Interviewer: The target is a bacterial DUF4365 domain-containing protein, with this sequence: MLFIKMGIKEVHKWEQTVVKILNIDGWDLEWSGGSYEHFDARGLTPKNNKCVIEMKFRHTYYETKMLEKLKYDKLMLINEDVHKLYLVFDPKAMYIFWLNNLDLPSLEKMNCPDTTLWTKKKKQKEVYLLEESQASYINNESGFDRCL

The starting design is a 63-residue minibinder: MSKFAKLILKLAQNIYGDPEKFIKDVEEFMKKNGIKGAGSDDVEGLSSEELPDVLLAFLDEIQ

Modelled complex:
């Protein structure tokens, strides 16, 4: 019997996998990527801080990590006491950006592929290009006990 | 398997505490449940599309 045949979008499967992995490491998260929420998971950090998590999976390494202004703005509407964490996975590492306390770089306009199914035209998006040094934690080391 | 998928697998191994044991436990889980990738019986032979399904099932079992 094929256990793997589920019709679930691959990105959603990776998000759920990451949630399970983090929960082994003391996080208390629930996946929410199938909801109307503007984030992929919510719950508690290992230090019992409320958090919401947005995840981005990239197949290519870029020195800066792009965050769309629309996504940032929607996350920051969430109560101040909730940590807003932007998790990026690329071929080099996992990066955690703690958005609540991050000095944003200048806003850029970039021509990006439109993510809708109806068009192949590139769409200009407003983005922040986050430097790796702005990450609160980078997974080039074992453990996640330094995440907020 | 893509490089980012390998990173996530390595992350899981490190969190488990014994990376080699993690791989063996996942492969034993695959055997018990008759799970095979597209021509491989081991974790390293799984495609990037197959790996999250296998990891999810295994992680659900041990939690």
């Amino acid at each position: 019997m094929l256990f793997i045949k589920m019709g679930i979008k691959e990105v959603h499967k990776w998000e759920q996998t990451v949630v399970k992995i983090l929960n082994i490491d003391g996080w208390d998260l629930e996946w929410s990527g199938g909801s109307y929420e503007h984030f992929d998971a919510r719950g508690l950090t290992p230090k019992n801080n409320k958090c919401v998590i947005e995840m981005k999976f990239r197949h290519t390494y870029y020195e800066t990590k792009m965050l769309e202004k629309l996504k940032y703005d929607k996350l920051m509407l969430i109560n101040e006491d909730v940590h807003k964490l932007y998790l990026v996975f690329d071929p080099k590492a996992m990066y955690i950006f703690w958005l609540n306390n991050l000095d944003l770089p200048s806003l850029e306009k970039m021509n990006c592929p439109d993510t809708t199914l109806w068009t192949k035209k590139k769409k200009q998006k407003e983005v922040y290009l986050l430097e790796e040094s702005q990450a609160s934690y980078i997974n080039n080391e074992s453990g996640f006990d330094r995440c907020l | 398997m893509s490089k980012f998928a390998k990173l996530i697998l390595k992350l899981a191994q490190n969190i488990y505490g014994d990376p080699e044991k993690f791989i063996k436990d996942v492969e034993e889980f695959m055997k018990k449940n008759g799970i095979k990738g597209a021509g491989s019986d081991d974790v390293e032979g799984l495609s990037s599309e197959e790996l999250p399904d296998v990891l999810l099932a295994f992680l659900d079992e041990i939690q």

Where does it sit on the target?

Designer: Binder helix 1 lies across target Trp14, Ile21, Phe57 and Phe89, reaching the loop around Asp90. Binder helix 3 follows the target helix bearing Lys13, Thr17 and Lys20. Every structure and binding outcome here is computed rather than measured.

Interviewer: Binder Ala5 touches target Trp14, and binder Ala12 touches target Ile21. Binder Ile35 has no steady contact, while Ser48 grazes target Glu10 and Trp14. Does binding rise after A5E+A12K+I35A+S48Q?

Designer: No, it is predicted to fall, and no reliable pose emerges. Long charged side chains may fit poorly where the alanines meet hydrophobic surface, but no single change can be blamed.

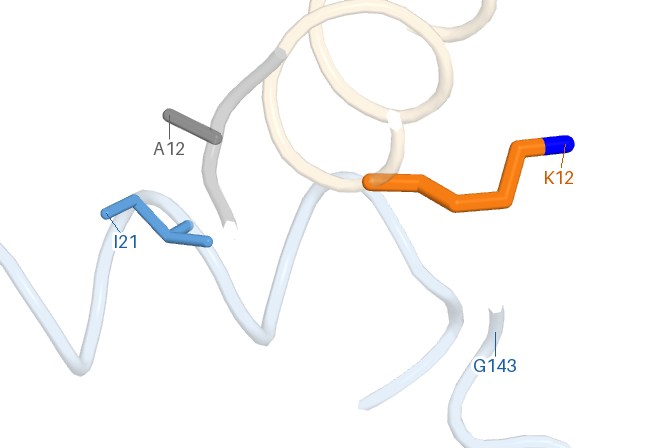
A12K laid onto the earlier pose near target Ile21 and Gly143, with the old side chain gray, the new one orange and target residues blue. The close-ups each come from a single predicted structure, whose polar contacts are dashed; a bond that most other predictions lack is treated as absent in the text.

Interviewer: Binder Glu49 sits near the like charge of target Glu10. Might the E49H mutant bind more poorly?

Designer: No, similar binding is expected. His49 makes no steady contact, and binder Leu7 picks up target Met94. The repulsion probably costs little, and the starting design stays.

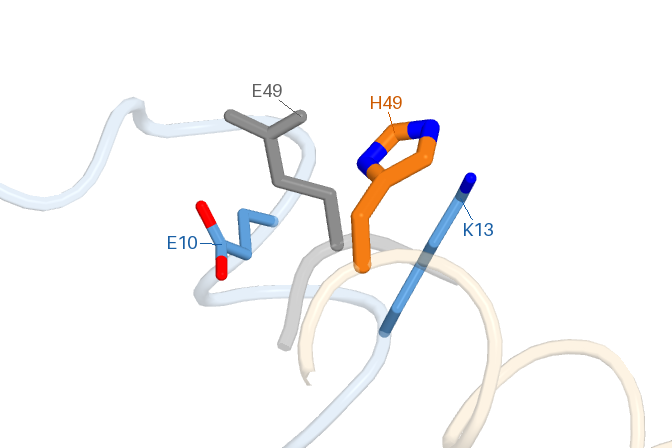
E49H with target Glu10 and Lys13.

Interviewer: Binder Lys3 rests on target Pro91 and Leu55 on target Thr17, while binder Ile35 and Glu50 have no lasting contacts. Does K3H+I35V+E50D+L55R improve or worsen binding?

Designer: It greatly worsens predicted binding, leaving the binder's placement uncertain. Burying arginine's charge in place of leucine is one possible cause.

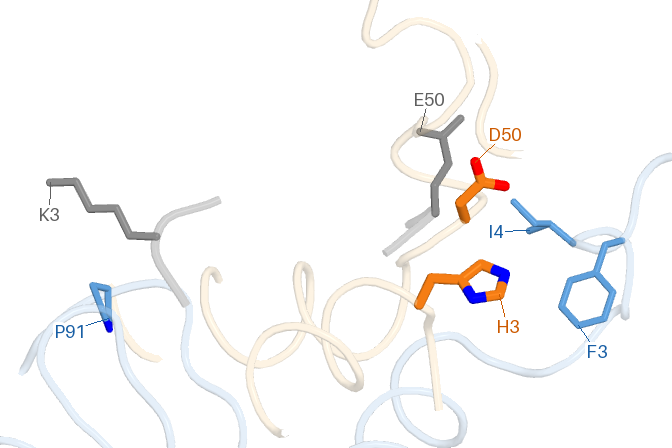
K3H and E50D laid onto the earlier pose, with target Phe3, Ile4 and Pro91.

Interviewer: Binder Pro52, in helix 3, nestles against target Lys13 and Trp14. Does binding rise after P52K?

Designer: No, modelled binding falls, with no dependable pose. Lysine might be repelled by target Lys13, or simply fit less well than proline's compact ring.

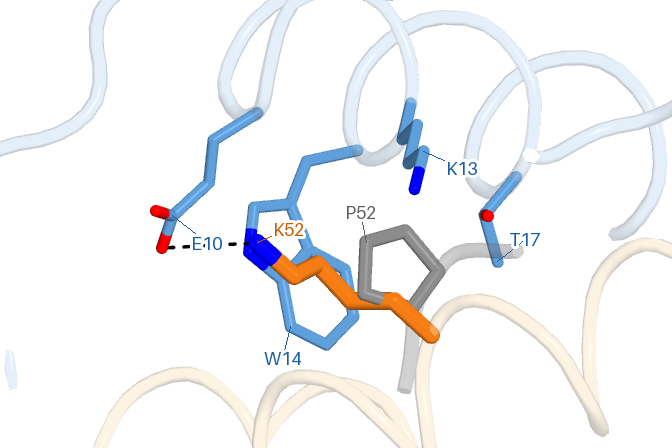
P52K with target Glu10, Lys13, Trp14 and Thr17.

Interviewer: Might P52E, putting the opposite charge beside those same residues, bind more poorly than the start?

Designer: Yes, poorer binding is expected, again without a clear pose. Since both charges lose, shape or the cost of burying a charge seems a better explanation than repulsion.

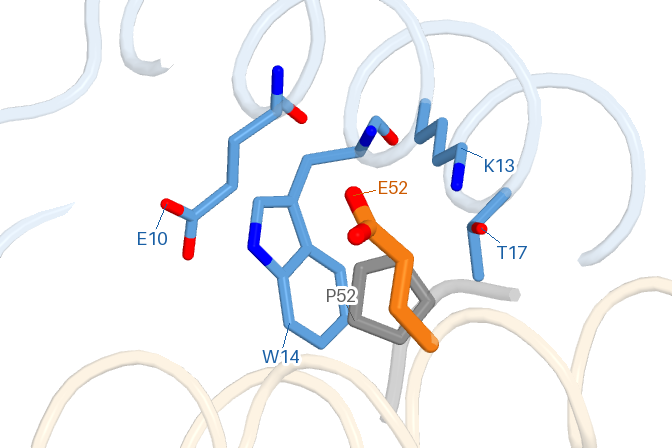
P52E with target Glu10, Lys13, Trp14 and Thr17.

Interviewer: Binder Leu7, in helix 1, touches target Ala93. Can you tell me whether L7N improves or worsens binding?

Designer: It improves predicted binding by a wide margin. Asn7 hydrogen-bonds to the backbone of target Asp90. An amide can satisfy a loop's exposed backbone groups as leucine cannot, which probably explains the gain. This becomes the best design so far, and Asn7 is carried forward.

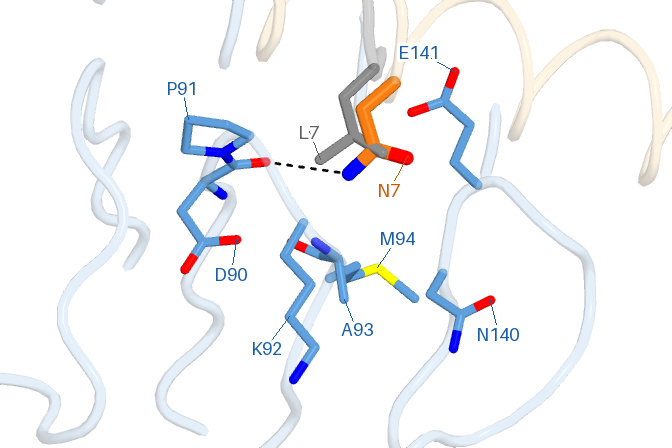
L7N with the target stretch from Asp90 to Met94, plus Asn140 and Glu141.

Interviewer: In that design, binder Pro52 still meets target Lys13 and Trp14. Does binding rise after P52L?

Designer: No, it is predicted to fall. Leu52 keeps both partners and adds target Thr17. Binder Asn7 gains target Phe89, and binder Ile8 trades target Phe57 for Thr17 and Ile21. However, binder Leu51 and Asp53 lose their packing against target Trp14 and Lys13, respectively. Leucine may shift how both helices sit, so added contacts need not help.

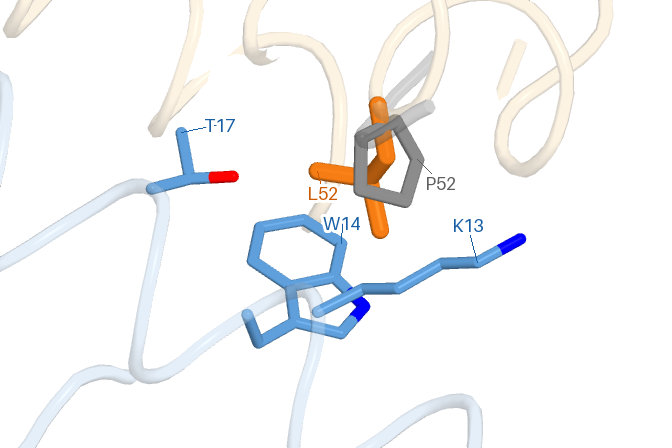
P52L with target Lys13, Trp14 and Thr17.

Interviewer: Binder Lys3 leans on target Pro91 near the start of helix 1. Might the K3I mutant bind more poorly?

Designer: Yes, weaker binding is expected. Ile3 keeps that contact and binder Ile8 gains target Val18, so the contacts don't explain the loss.

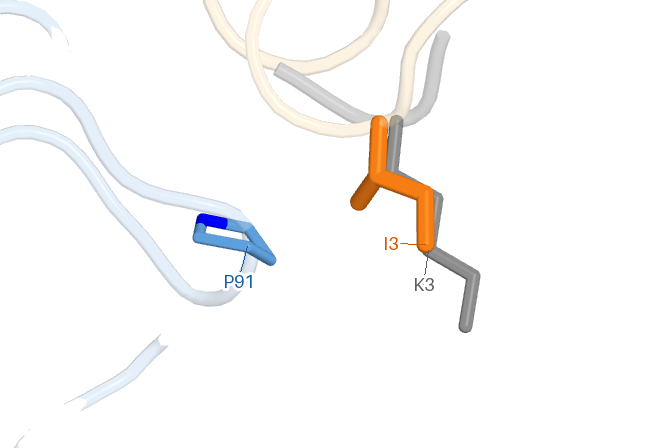
K3I with target Pro91.

Interviewer: Binder Ala5 touches target Trp14, and Asn7 bonds to target Asp90. Binder Ile15 meets target Ile24 and Asp25, and binder Asp60 forms a salt bridge with target Lys20. Does A5N+N7L+I15L+D60Q improve or worsen binding?

Designer: It sharply worsens computed binding, and no pose can be trusted. Undoing the helpful Asn7 probably contributes, as might removing the salt bridge's negative charge.

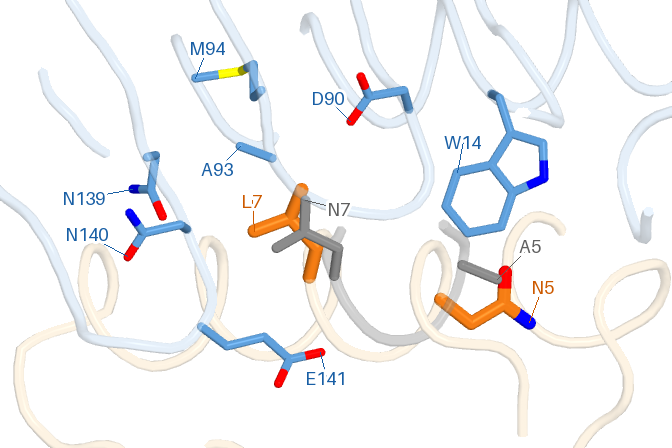
N7L and A5N with target residues including Trp14, Asp90, Ala93 and Met94.

Interviewer: Binder Ala12 lies against target Ile21. Does binding rise after A12R alone?

Designer: No, predicted binding falls steeply, with no convincing pose. A spot that suits a methyl group probably has little room for arginine and nothing to offset its charge.

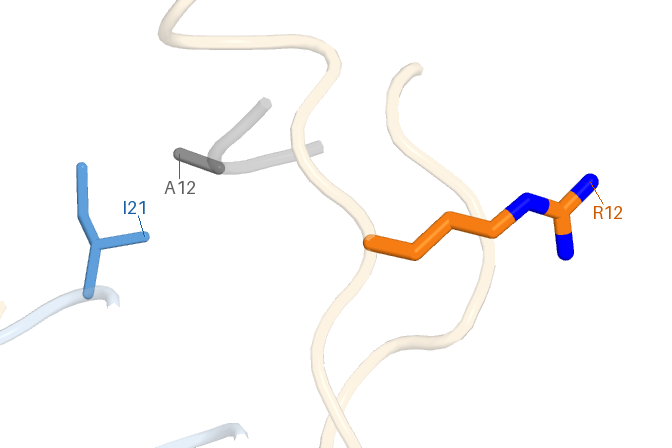
A12R laid onto the earlier pose beside target Ile21.

Interviewer: Binder Ser2 brushes target His59, and Ala5 touches target Trp14. Binder Lys10 lies against target Glu141 and hydrogen-bonds to its backbone, while binder Ser48 grazes target Glu10 and Trp14. Might S2T+A5E+K10Y+S48I bind more poorly?

Designer: Yes, much poorer binding is expected. Thr2 has no steady partner, and Glu5 and Ile48 only skim target Trp14. Binder Tyr10 meets target Asn140 and Glu141, hydrogen-bonding to the latter. Binder Asn14 gains hydrogen bonds to target Asn139 and Asn140, and binder Leu11 reaches target Phe89. Looser packing at the tryptophan may outweigh these gains, though no change is isolated.

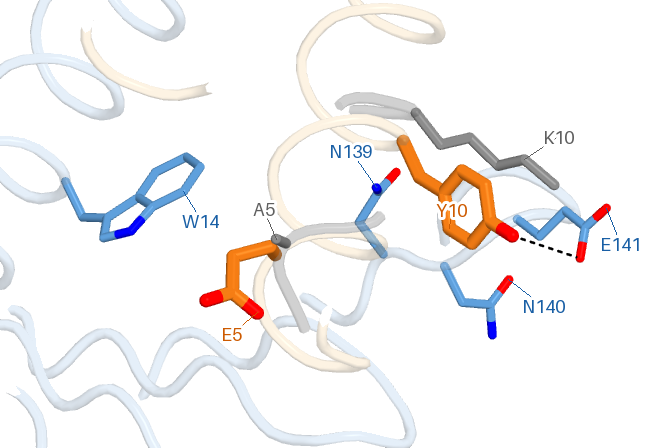
K10Y and A5E with target Trp14, Asn139, Asn140 and Glu141.

Interviewer: Binder Ala5 and Ile8 share target Trp14, with Ile8 also on target Phe57 and Phe89. Binder Leu56 covers target Lys13, Gln16 and Thr17, and binder Leu59 meets target Lys20. Does A5V+I8V+L56V+L59F improve or worsen binding?

Designer: It worsens modelled binding greatly. Val5 keeps its contact, but Val8 loses target Phe57. Binder Val56 now touches target Thr17 and Lys20, and binder Phe59 moves to target Ile21 and Ile24. Gains elsewhere, including a hydrogen bond from binder Ser2 to target His59, don't compensate. Valine is short and a poor helix former, so both packing and helix stability may suffer.

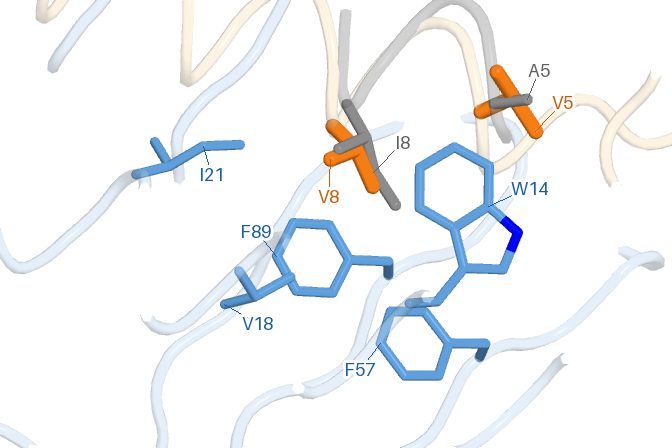
I8V and A5V with target Trp14, Val18, Ile21, Phe57 and Phe89.

Interviewer: Flanking those two leucines, binder Asp53 and Asp60 form salt bridges with target Lys13 and Lys20, respectively. Does binding rise after D53E+L56M+L59M+D60G?

Designer: No, a large fall is predicted. Glu53 keeps its bridge, Met56 loses target Lys13, and binder Met59 adds target Ile21 and Ile24. Binder Gly60 hardly reaches target Lys20. Losing that bridge and loosening helix 3 with glycine are plausible causes, but the methionines could also contribute.

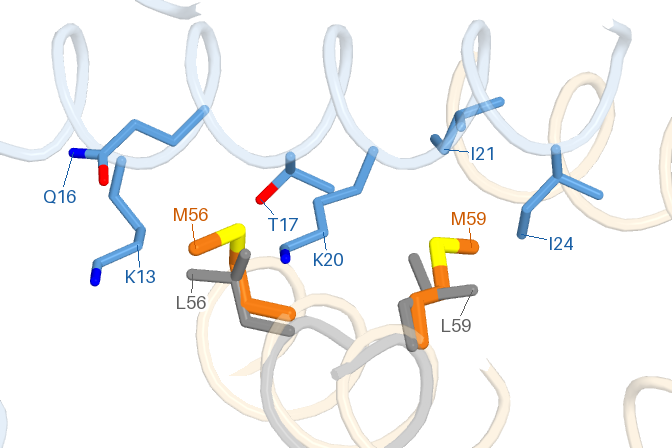
L56M and L59M with target Lys13, Gln16, Thr17, Lys20, Ile21 and Ile24.

Interviewer: Binder Asp53 both touches target Lys13 and pairs with its charge. Might the D53A mutant bind more poorly?

Designer: No, binding is expected to be similar. Ala53 keeps the touch without the bridge, and binder Leu56 gains target Lys20. The bridge seems dispensable, perhaps because water competes for the charges. The best design so far remains the L7N mutant.

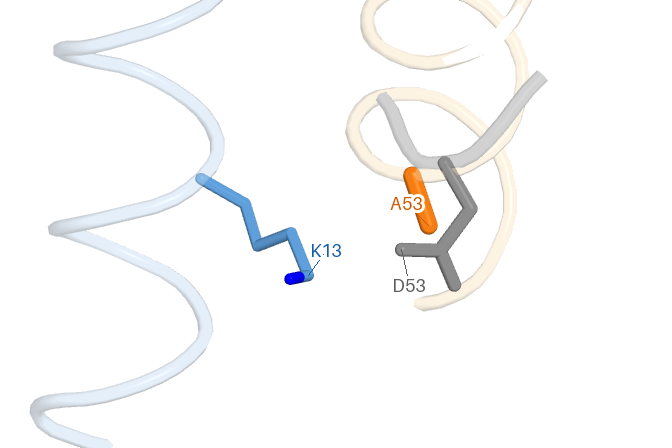
D53A with target Lys13.

Interviewer: Binder Phe4 sits among target Met6, Trp14, Phe57, His59 and Asp90. Binder Lys10, Ala12 and Leu55 meet target Glu141, Ile21 and Thr17, respectively. Does F4M+K10E+A12L+L55F improve or worsen binding?

Designer: It makes predicted binding far worse. Met4 retains only target Phe57 and Asp90, and binder Glu10 has no stable contact. Binder Leu12 and Phe55 keep their partners. Thinner packing at position 4, repulsion from target Glu141 and crowding at position 12 could all play a part.

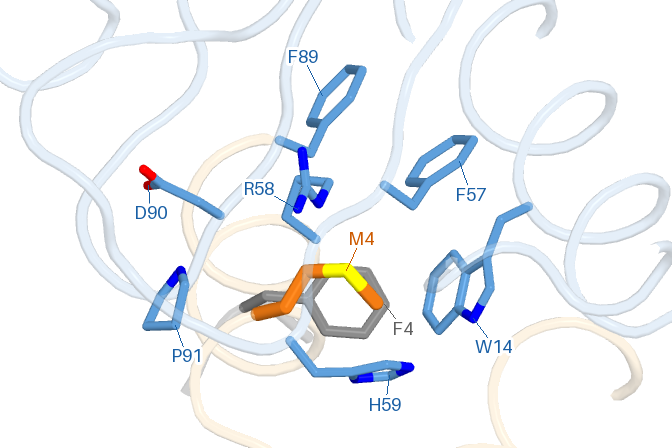
F4M with target residues including Trp14, Phe57, His59, Phe89 and Asp90.

Interviewer: Binder Phe4 occupies that same pocket, and Leu11 touches target Ile21 and Met94. Binder Asn14 has no steady partner, while Pro52 meets target Lys13 and Trp14. Does binding rise after F4I+L11F+N14F+P52L?

Designer: Yes, it is predicted to rise, and all four changes are kept. Binder Ile4 contacts target Trp14, Phe57, Phe89 and Asp90. Binder Phe11 adds target Phe89 and Asn139, binder Phe14 reaches target Gly143 and Phe144, and binder Leu52 keeps proline's partners. Broader hydrophobic coverage by helix 1 may explain the gain, but no one change earns the credit. P52L loses on its own, so it may be either helped or outweighed by its companions.

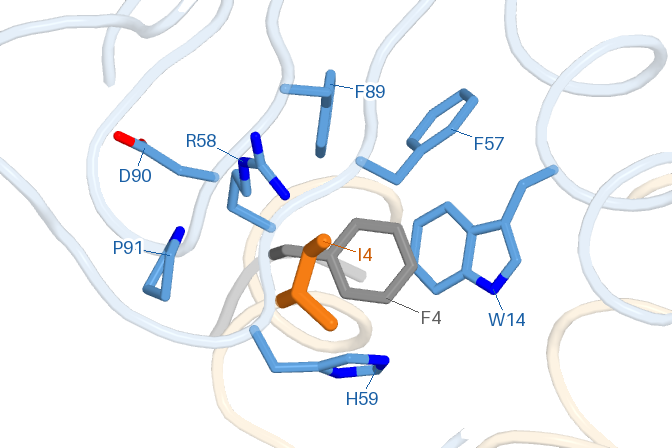
F4I with target residues including Trp14, Phe57, His59, Phe89 and Asp90.

Interviewer: Which design is best overall?

Designer: The one carrying F4I+L7N+L11F+N14F+P52L, which has a confidently modelled interface and is predicted to bind far better than the start: MSKIAKNILKFAQFIYGDPEKFIKDVEEFMKKNGIKGAGSDDVEGLSSEELLDVLLAFLDEIQ

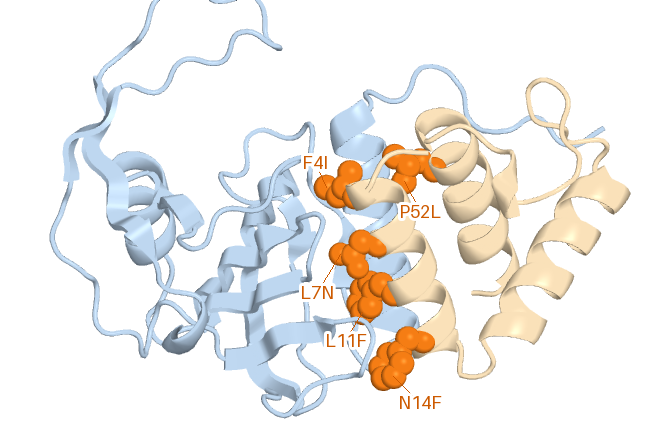
The whole final complex, with the target pale blue, the binder pale orange and side chains that differ from the start as orange spheres.

Interviewer: What does this target want from a binder?

Designer: The predictions most clearly favor asparagine at binder position 7, hydrogen-bonding to the backbone of target Asp90. Around it, they favor a hydrophobic face on helix 1. Binder Ile4, Ile8 and Phe11 cover the patch around target Trp14, Ile21 and Phe89, and binder Phe14 extends to target Phe144, though these are supported only as a set. They also favor keeping binder Lys3 and a small Ala12, and less certainly Ala5 and Lys10, which pairs with target Glu141.

On helix 3, the favored design keeps leucines at 55, 56 and 59 along the target helix, with binder Asp60 bridging to target Lys20. The charges at binder positions 49 and 53 appear to matter little. The predictions argue against charged side chains at 52 and a bulky, charged one at 12, and leucine at 52 is supported only alongside the accompanying helix 1 changes.